The target, a bacterial toxin-antitoxin system antitoxin subunit, poses a problem of mixed chemistry. Its helical site sets leucines and valines among many acidic and a few basic side chains, so a binder must cover nonpolar surface while leaving each nearby charge access to water or a polar partner.

Target sequence: MIGETFQTLDLHLGRADKAYHEVILFSEALDVQALDDFEKVKVIDSFIFRFIKIQDLMGNKLFREVLQALGEYQSSMSMLDVLDRLEQLELLKSAELWMDYSNLRNVLTHEYPDNREEVLEGIQLALKVFPEMKRIQRDMRKYAKNKGLLEDK

Starting binder sequence: HKPRSPLTRAYYRRYKRWYRRFEPYRRAYERRLASLERRLAASGDGEEAAALAAAIRRLRRRYSKGFAAYLLEALAIFSLIYEDEERN

Modelled complex:
């Protein structure tokens, strides 16, 4: 169960990481004209799609499954309760910061029509947040392995 | 499983102060946006609808800059936490 979620995350992280490195190559010169470049938009869209997918899998599935495996999950827990418990267990440095990452997706899900500068700012933020999401996933995998919660299939 | 250093605890307090200053701003933005969107949905075509759409664009742009500044500072604070934890 938790191992399958990590496997799914590995797939998305691998694809996101490839797109991330391509966007980084042109991110120093990223401007509104880049949003008219079809090849750059394809790479940006791939990264953003995977970024949001990873965030959803972590927040809506992995975090709950980690608590379940520890015997710390109750069906009455809200998303904030899950995040707060993970923080108390030192598996997440800040529940509030994770919510901030979640709020970033609201900027990222708007198309490019009439807010191009805001979209560019959101892409730059996602490029800075992505390494932090990878770190959180890596730390949780390490913890789960050390506790004997990961099983091979 | 290590206790946090005094420096790391200070960084967490700095982030919490920053978060507490920003959260009311975010809530006020959300309320104001919802109000403008309701008014726009109730308006017909013309000058009022155009003015409401422009107000929504200005509000979103202002909030986006504020959120970006806030999140960049939060990321910087947590970068310092990671560095401190690596040294200890």
């Amino acid at each position: 169960m938790i191992g399958e979620t990590f496997q799914t995350l590995d797939l998305h992280l691998g694809r996101a990481d490839k797109a991330y490195h391509e966007v980084i190559l042109f991110s120093e010169a990223l401007d509104v004209q880049a949003l008219d470049d079809f090849e750059k938009v394809k790479v940006i869209d791939s990264f953003i799609f995977r970024f949001i997918k990873i965030q959803d899998l972590m927040g809506n599935k992995l975090f709950r499954e980690v608590l379940q495996a520890l015997g710390e999950y109750q069906s009455s827990m809200s998303m904030l309760d899950v995040l707060d418990r993970l923080e108390q267990l030192e598996l997440l440095k800040s529940a509030e910061l994770w919510m901030d990452y979640s709020n970033l997706r609201n900027v990222l899900t708007h198309e490019y029509p009439d807010n191009r500068e805001e979209v560019l700012e959101g892409i730059q933020l996602a490029l800075k947040v992505f390494p932090e999401m990878k770190r959180i996933q890596r730390d949780m995998r390490k913890y789960a392995k050390n506790k004997g919660l990961l099983e091979d299939k | 499983h290590k206790p946090r250093s005094p420096l790391t605890r200070a960084y967490y307090r700095r982030y919490k102060r920053w978060y507490r200053r920003f959260e009311p701003y975010r809530r006020a933005y959300e309320r104001r946006l919802a109000s403008l969107e309701r008014r726009l949905a109730a308006s017909g075509d013309g000058e009022e609808a155009a003015a409401l759409a422009a107000a929504i664009r200005r509000l979103r742009r202002r909030y986006s800059k504020g959120f970006a500044a806030y999140l960049l500072e939060a990321l910087a604070i947590f970068s310092l936490i990671y560095e401190d934890e690596e040294r200890n």

All structures and binding effects described here are computed, and none has been measured.

The 88-residue minibinder makes most of its contacts through its second helix, with a few from its first. Each variant carries binder substitutions and is compared with the parent sequence, the best design up to that point.

## Variant 1: R57K+Y70L

R57K+Y70L scores far below the starting design, and the binder can no longer be placed reliably. In the parent's second helix, R57 forms a salt bridge with target D114 and Y70 hydrogen-bonds to target D100. Lysine keeps the charge, whereas leucine has no hydroxyl to offer. That makes Y70L the likelier cause, though neither substitution is tested alone.

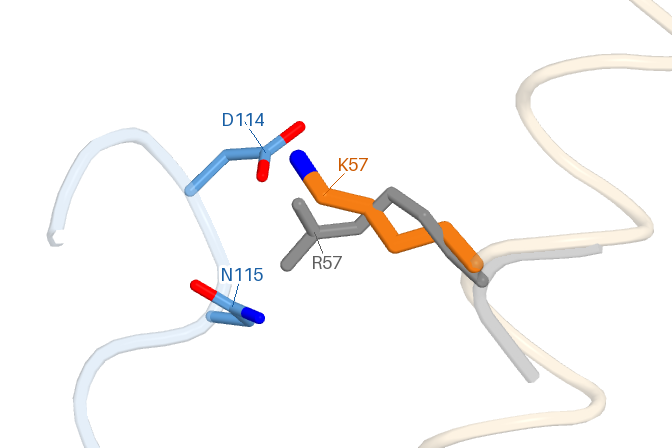
R57K overlaid on the parent's pose, with the old side chain gray, the new one orange, and target D114 and N115 blue. Throughout, dashed lines are the polar contacts of just the one model drawn; the description keeps to bonds found in a majority of the models.

## Variant 2: R60K

R60K comes out level with the parent sequence and is not kept. Arginine rests against target H110, while lysine pairs with target E111 and touches Y112. This target loop appears to accommodate either long, positive side chain.

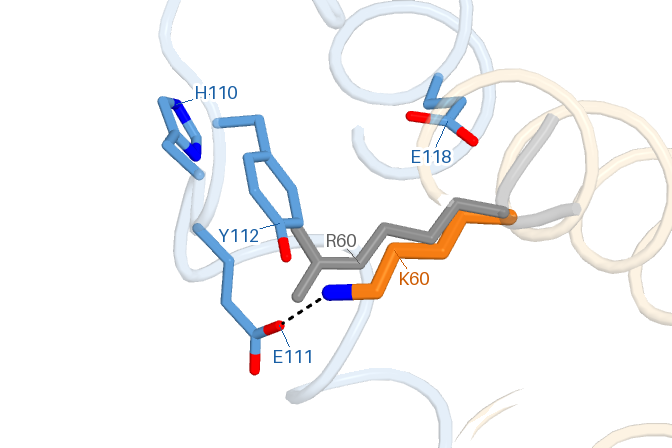
R60K beside target H110, E111, Y112 and E118.

## Variant 3: A68F

A68F comes out ahead in the prediction. Alanine, on the second helix, only grazes target L125, but phenylalanine reaches V107, E118, E121, G122 and L125. Glycine has no side chain, so the ring plausibly fills a hollow over target G122, bordered by nonpolar carbon. Binder S64 also gains a hydrogen bond to target E118, while binder Y15 loses one to target D100. A68F is carried forward.

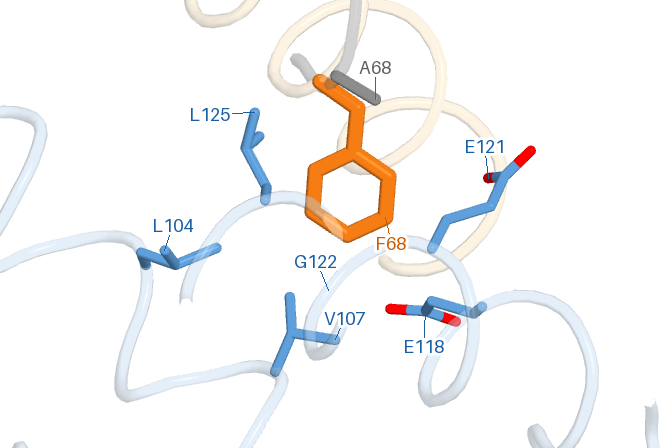
A68F among target V107, E118, E121, G122 and L125.

## Variant 4: Y15H+K16Y

Y15H+K16Y is far inferior by the score, with no dependable model of the complex. On the parent's first helix, Y15 lies against target E96 and hydrogen-bonds to the backbone of L97, while binder K16 pairs with E96. Histidine may be too short for the backbone bond, and tyrosine cannot form the salt bridge. Either loss could matter.

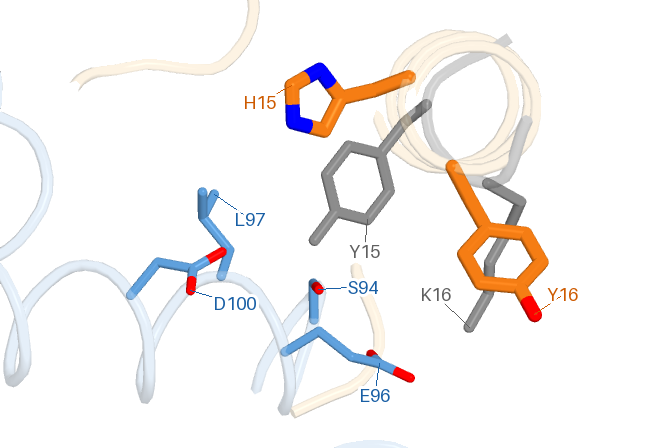
Y15H+K16Y overlaid on the parent's pose near target E96, L97 and D100.

## Variant 5: E86L

With E86L, the design falls far behind in the prediction, and its placement becomes uncertain. Binder E86 has only marginal contact with target R135, so the contacts do not explain the drop. A lost longer-range attraction is one possibility.

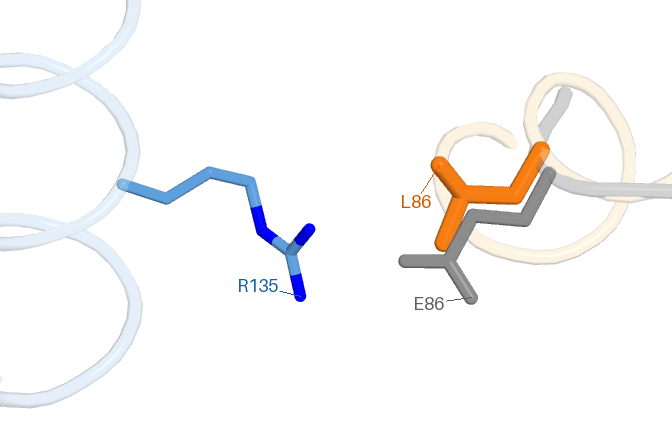
E86L overlaid on the parent's pose near target R135.

## Variant 6: Y15R+S64A

Y15R+S64A scores far below the parent sequence and yields no trustworthy arrangement. Two hydrogen-bonding side chains are replaced together: binder Y15, bonded to the target's L97 backbone, and binder S64, bonded to target E118. Both variants replacing Y15 fare badly, which suggests that tyrosine suits this position, but each includes a second substitution.

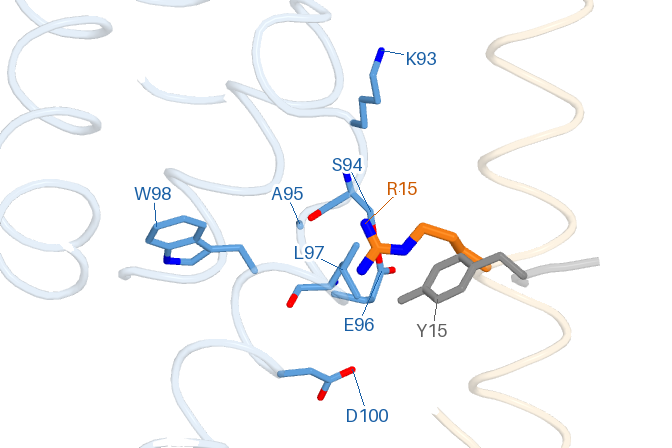
Y15R overlaid on the parent's pose near target E96, L97 and D100.

## Variant 7: F78M

F78M leaves the score essentially unchanged, and the parent sequence stays. Phenylalanine contacts target K93, S94 and L97, and methionine retains K93 and L97. A flexible nonpolar chain seems able to stand in for the ring, perhaps helped by new contacts from binder L75 to target K128 and E132.

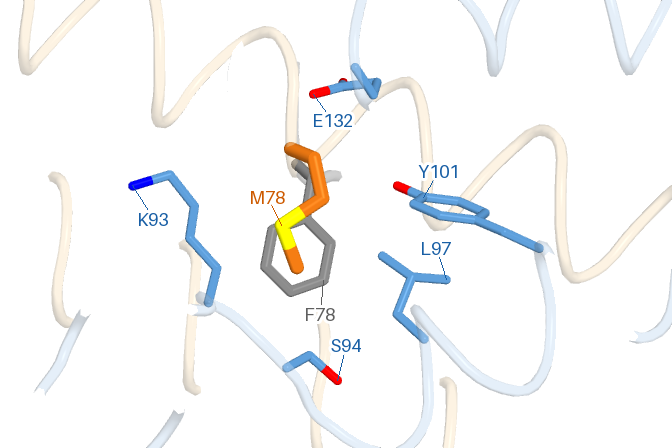
F78M beside target K93, S94 and L97.

## Variant 8: R26V+R61K

R26V+R61K comes out far behind, without a reliable predicted pose. Valine removes the salt bridge from binder R26, on the first helix, to target D100. Binder R61 only brushes target D114 and E118 in this parent, and lysine preserves its charge. The lost bridge is a plausible cause, but lysine's shorter reach may contribute.

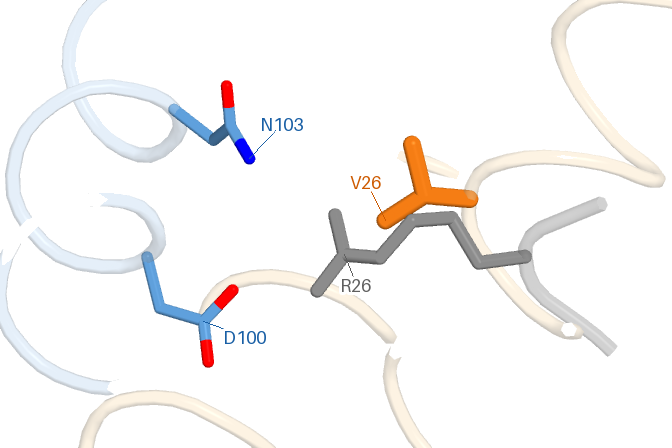
R26V overlaid on the parent's pose near target D100 and N103.

## Variant 9: Y19H

Y19H is superior by the score and joins A68F in the parent sequence. Both rings lie against target E96, so the local contact does not explain the gain. Elsewhere, binder Y15 regains its hydrogen bond to target D100, and binder R61 and K65 settle against target E118 as binder S64 lets go. The benefit may be indirect.

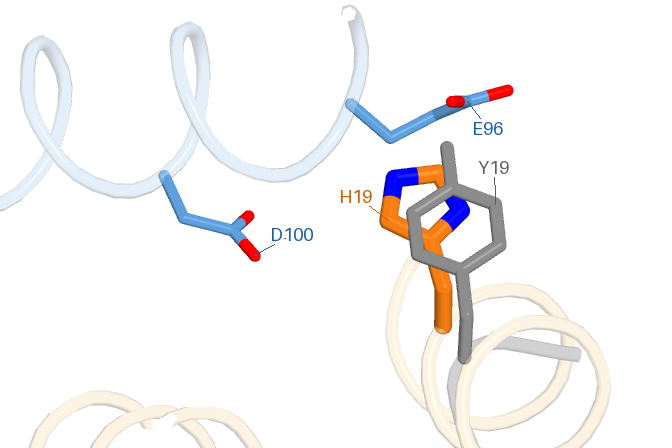
Y19H beside target E96 and D100.

## Variant 10: L72W+Y82R

L72W+Y82R scores above the parent sequence, and both second-helix substitutions are kept. Tryptophan retains leucine's contacts with target L125 and K128, extends to Q124 and hydrogen-bonds to E121. A broad ring with an NH donor suits such a border between nonpolar and acidic surface. Arginine turns tyrosine's hydrogen bond with target E132 into a salt bridge, although it sits near the target's positive R135. Either substitution, or both, could supply the gain.

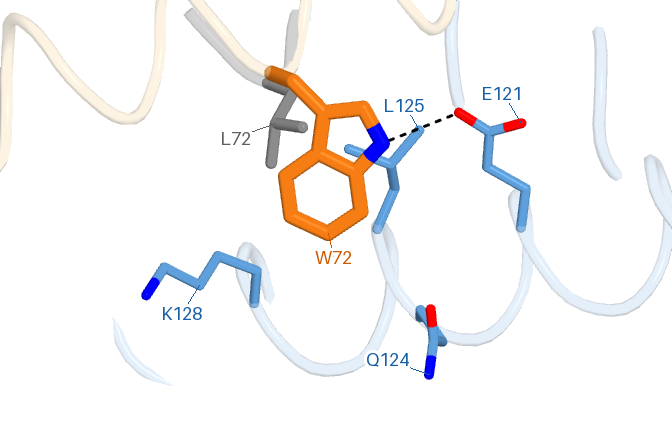
L72W among target E121, Q124, L125 and K128.

## Variant 11: K65H

K65H alone puts the design far behind in the prediction. Lysine lies along target E118 and forms a salt bridge with it, whereas the shorter, mostly neutral histidine scarcely reaches it. The binder shifts, losing contacts with target V107, E121 and K93, which suggests that this charge pair helps position the second helix.

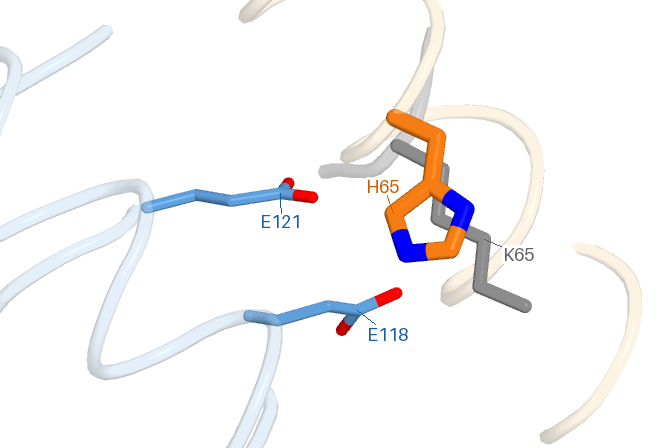
K65H beside target E118 and E121.

## Variant 12: R26Q+F67V

By the score, R26Q+F67V is far inferior. In the parent, binder F67 covers target N103 and L104, while binder R26 now only skims N103. The variant sits differently, with V67 against target V41 and Q26 against target F38. Losing the large ring may unseat the helix, though a role for R26Q cannot be excluded.

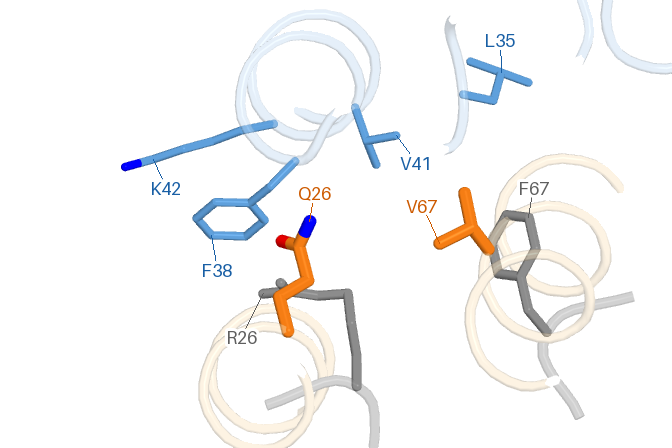
R26Q+F67V near target F38 and V41, with the parent overlaid on the variant's pose.

## Variant 13: R4Y+E85W

R4Y+E85W roughly ties with the parent sequence and is not adopted. Binder R4, in a loop, has only a glancing contact with target K93, while binder E85 forms a salt bridge with it. Neither replacement holds a steady contact, and binder Y12 and F78 also lose touch with K93. These contacts with K93 therefore appear to contribute little.

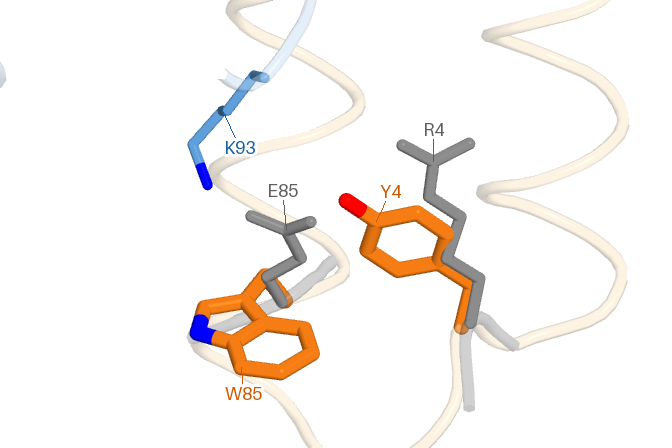
R4Y+E85W shown with target K93.

## Variant 14: R61D+L71V

R61D+L71V scores far below the parent sequence. Binder R61 touches target N115 and now forms a salt bridge with E118, so aspartate swaps attraction for likely repulsion. Binder L71 spans target L104 and L125, but the shorter valine reaches only L125. Both changes look unfavorable, and a salt bridge gained between binder R57 and target D114 does not compensate.

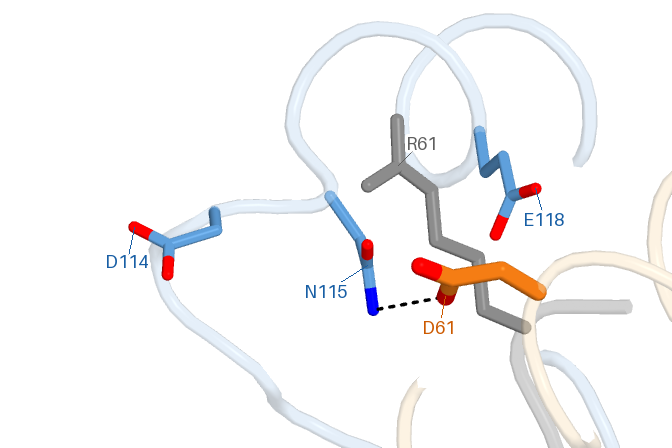
R61D beside target D114, N115 and E118.

## Variant 15: R60S+F78P

R60S+F78P comes out far behind in the prediction, with no convincing placement. The substitutions remove the arginine lying on target H110 and the ring covering target K93, S94 and L97. Both positions accept a similar side chain, but serine is much shorter than arginine, and proline lacks the backbone NH that a helix uses. Distortion of the second helix is a reasonable, unproven explanation.

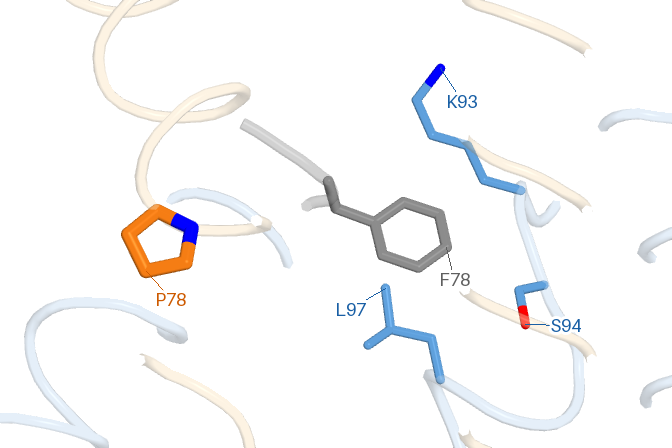
F78P overlaid on the parent's pose near target K93, S94 and L97.

## Variant 16: H19Y

H19Y scores about level with the parent sequence, so histidine stays. The restored tyrosine keeps the contact with target E96 and adds M99 and D100, to no clear benefit. Histidine's earlier advantage may depend on the surrounding sequence, which now includes W72 and R82.

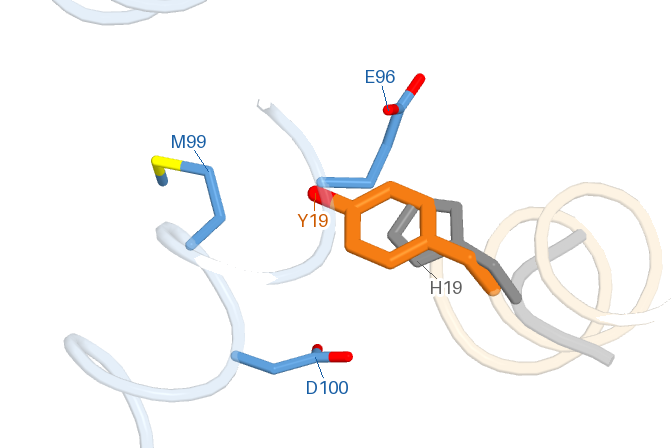
H19Y beside target E96, M99 and D100.

## What the predictions favor

The best design is variant 10, which carries Y19H+A68F+L72W+Y82R and scores far above the start.

Final binder sequence: HKPRSPLTRAYYRRYKRWHRRFEPYRRAYERRLASLERRLAASGDGEEAAALAAAIRRLRRRYSKGFFAYLWEALAIFSLIREDEERN

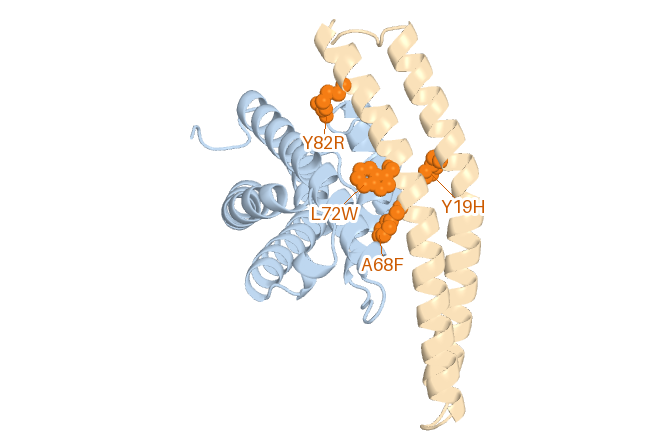
The final complex, with the target pale blue, the binder pale orange, and the side chains of Y19H+A68F+L72W+Y82R as orange spheres.

The predictions favor a helix that lays large nonpolar side chains over target L104, V107, G122 and L125. Binder F68 has the clearest support, while the evidence for F67, L71 and W72 comes from paired substitutions. Nearer the helix end, binder position 78 accepts phenylalanine or methionine against target L97.

Around this core, the predictions favor positive charges and hydrogen-bond donors facing the target's acids. Binder K65 and R61 pair with target E118, and K65 is supported by a single substitution. Less certain contributions come from binder K16 at target E96, binder Y15 and Y70 at target D100, and binder R82 at target E132. Binder positions 4, 19, 60 and 85 allow some variation.

The changes to avoid, judging by the predictions, are shrinking the core side chains, removing or reversing the positive charges near target E118, replacing the hydrogen-bonding tyrosines at binder positions 15 and 70, and putting proline in the contact helix. Binder E86 is also worth keeping, even though it makes little direct contact.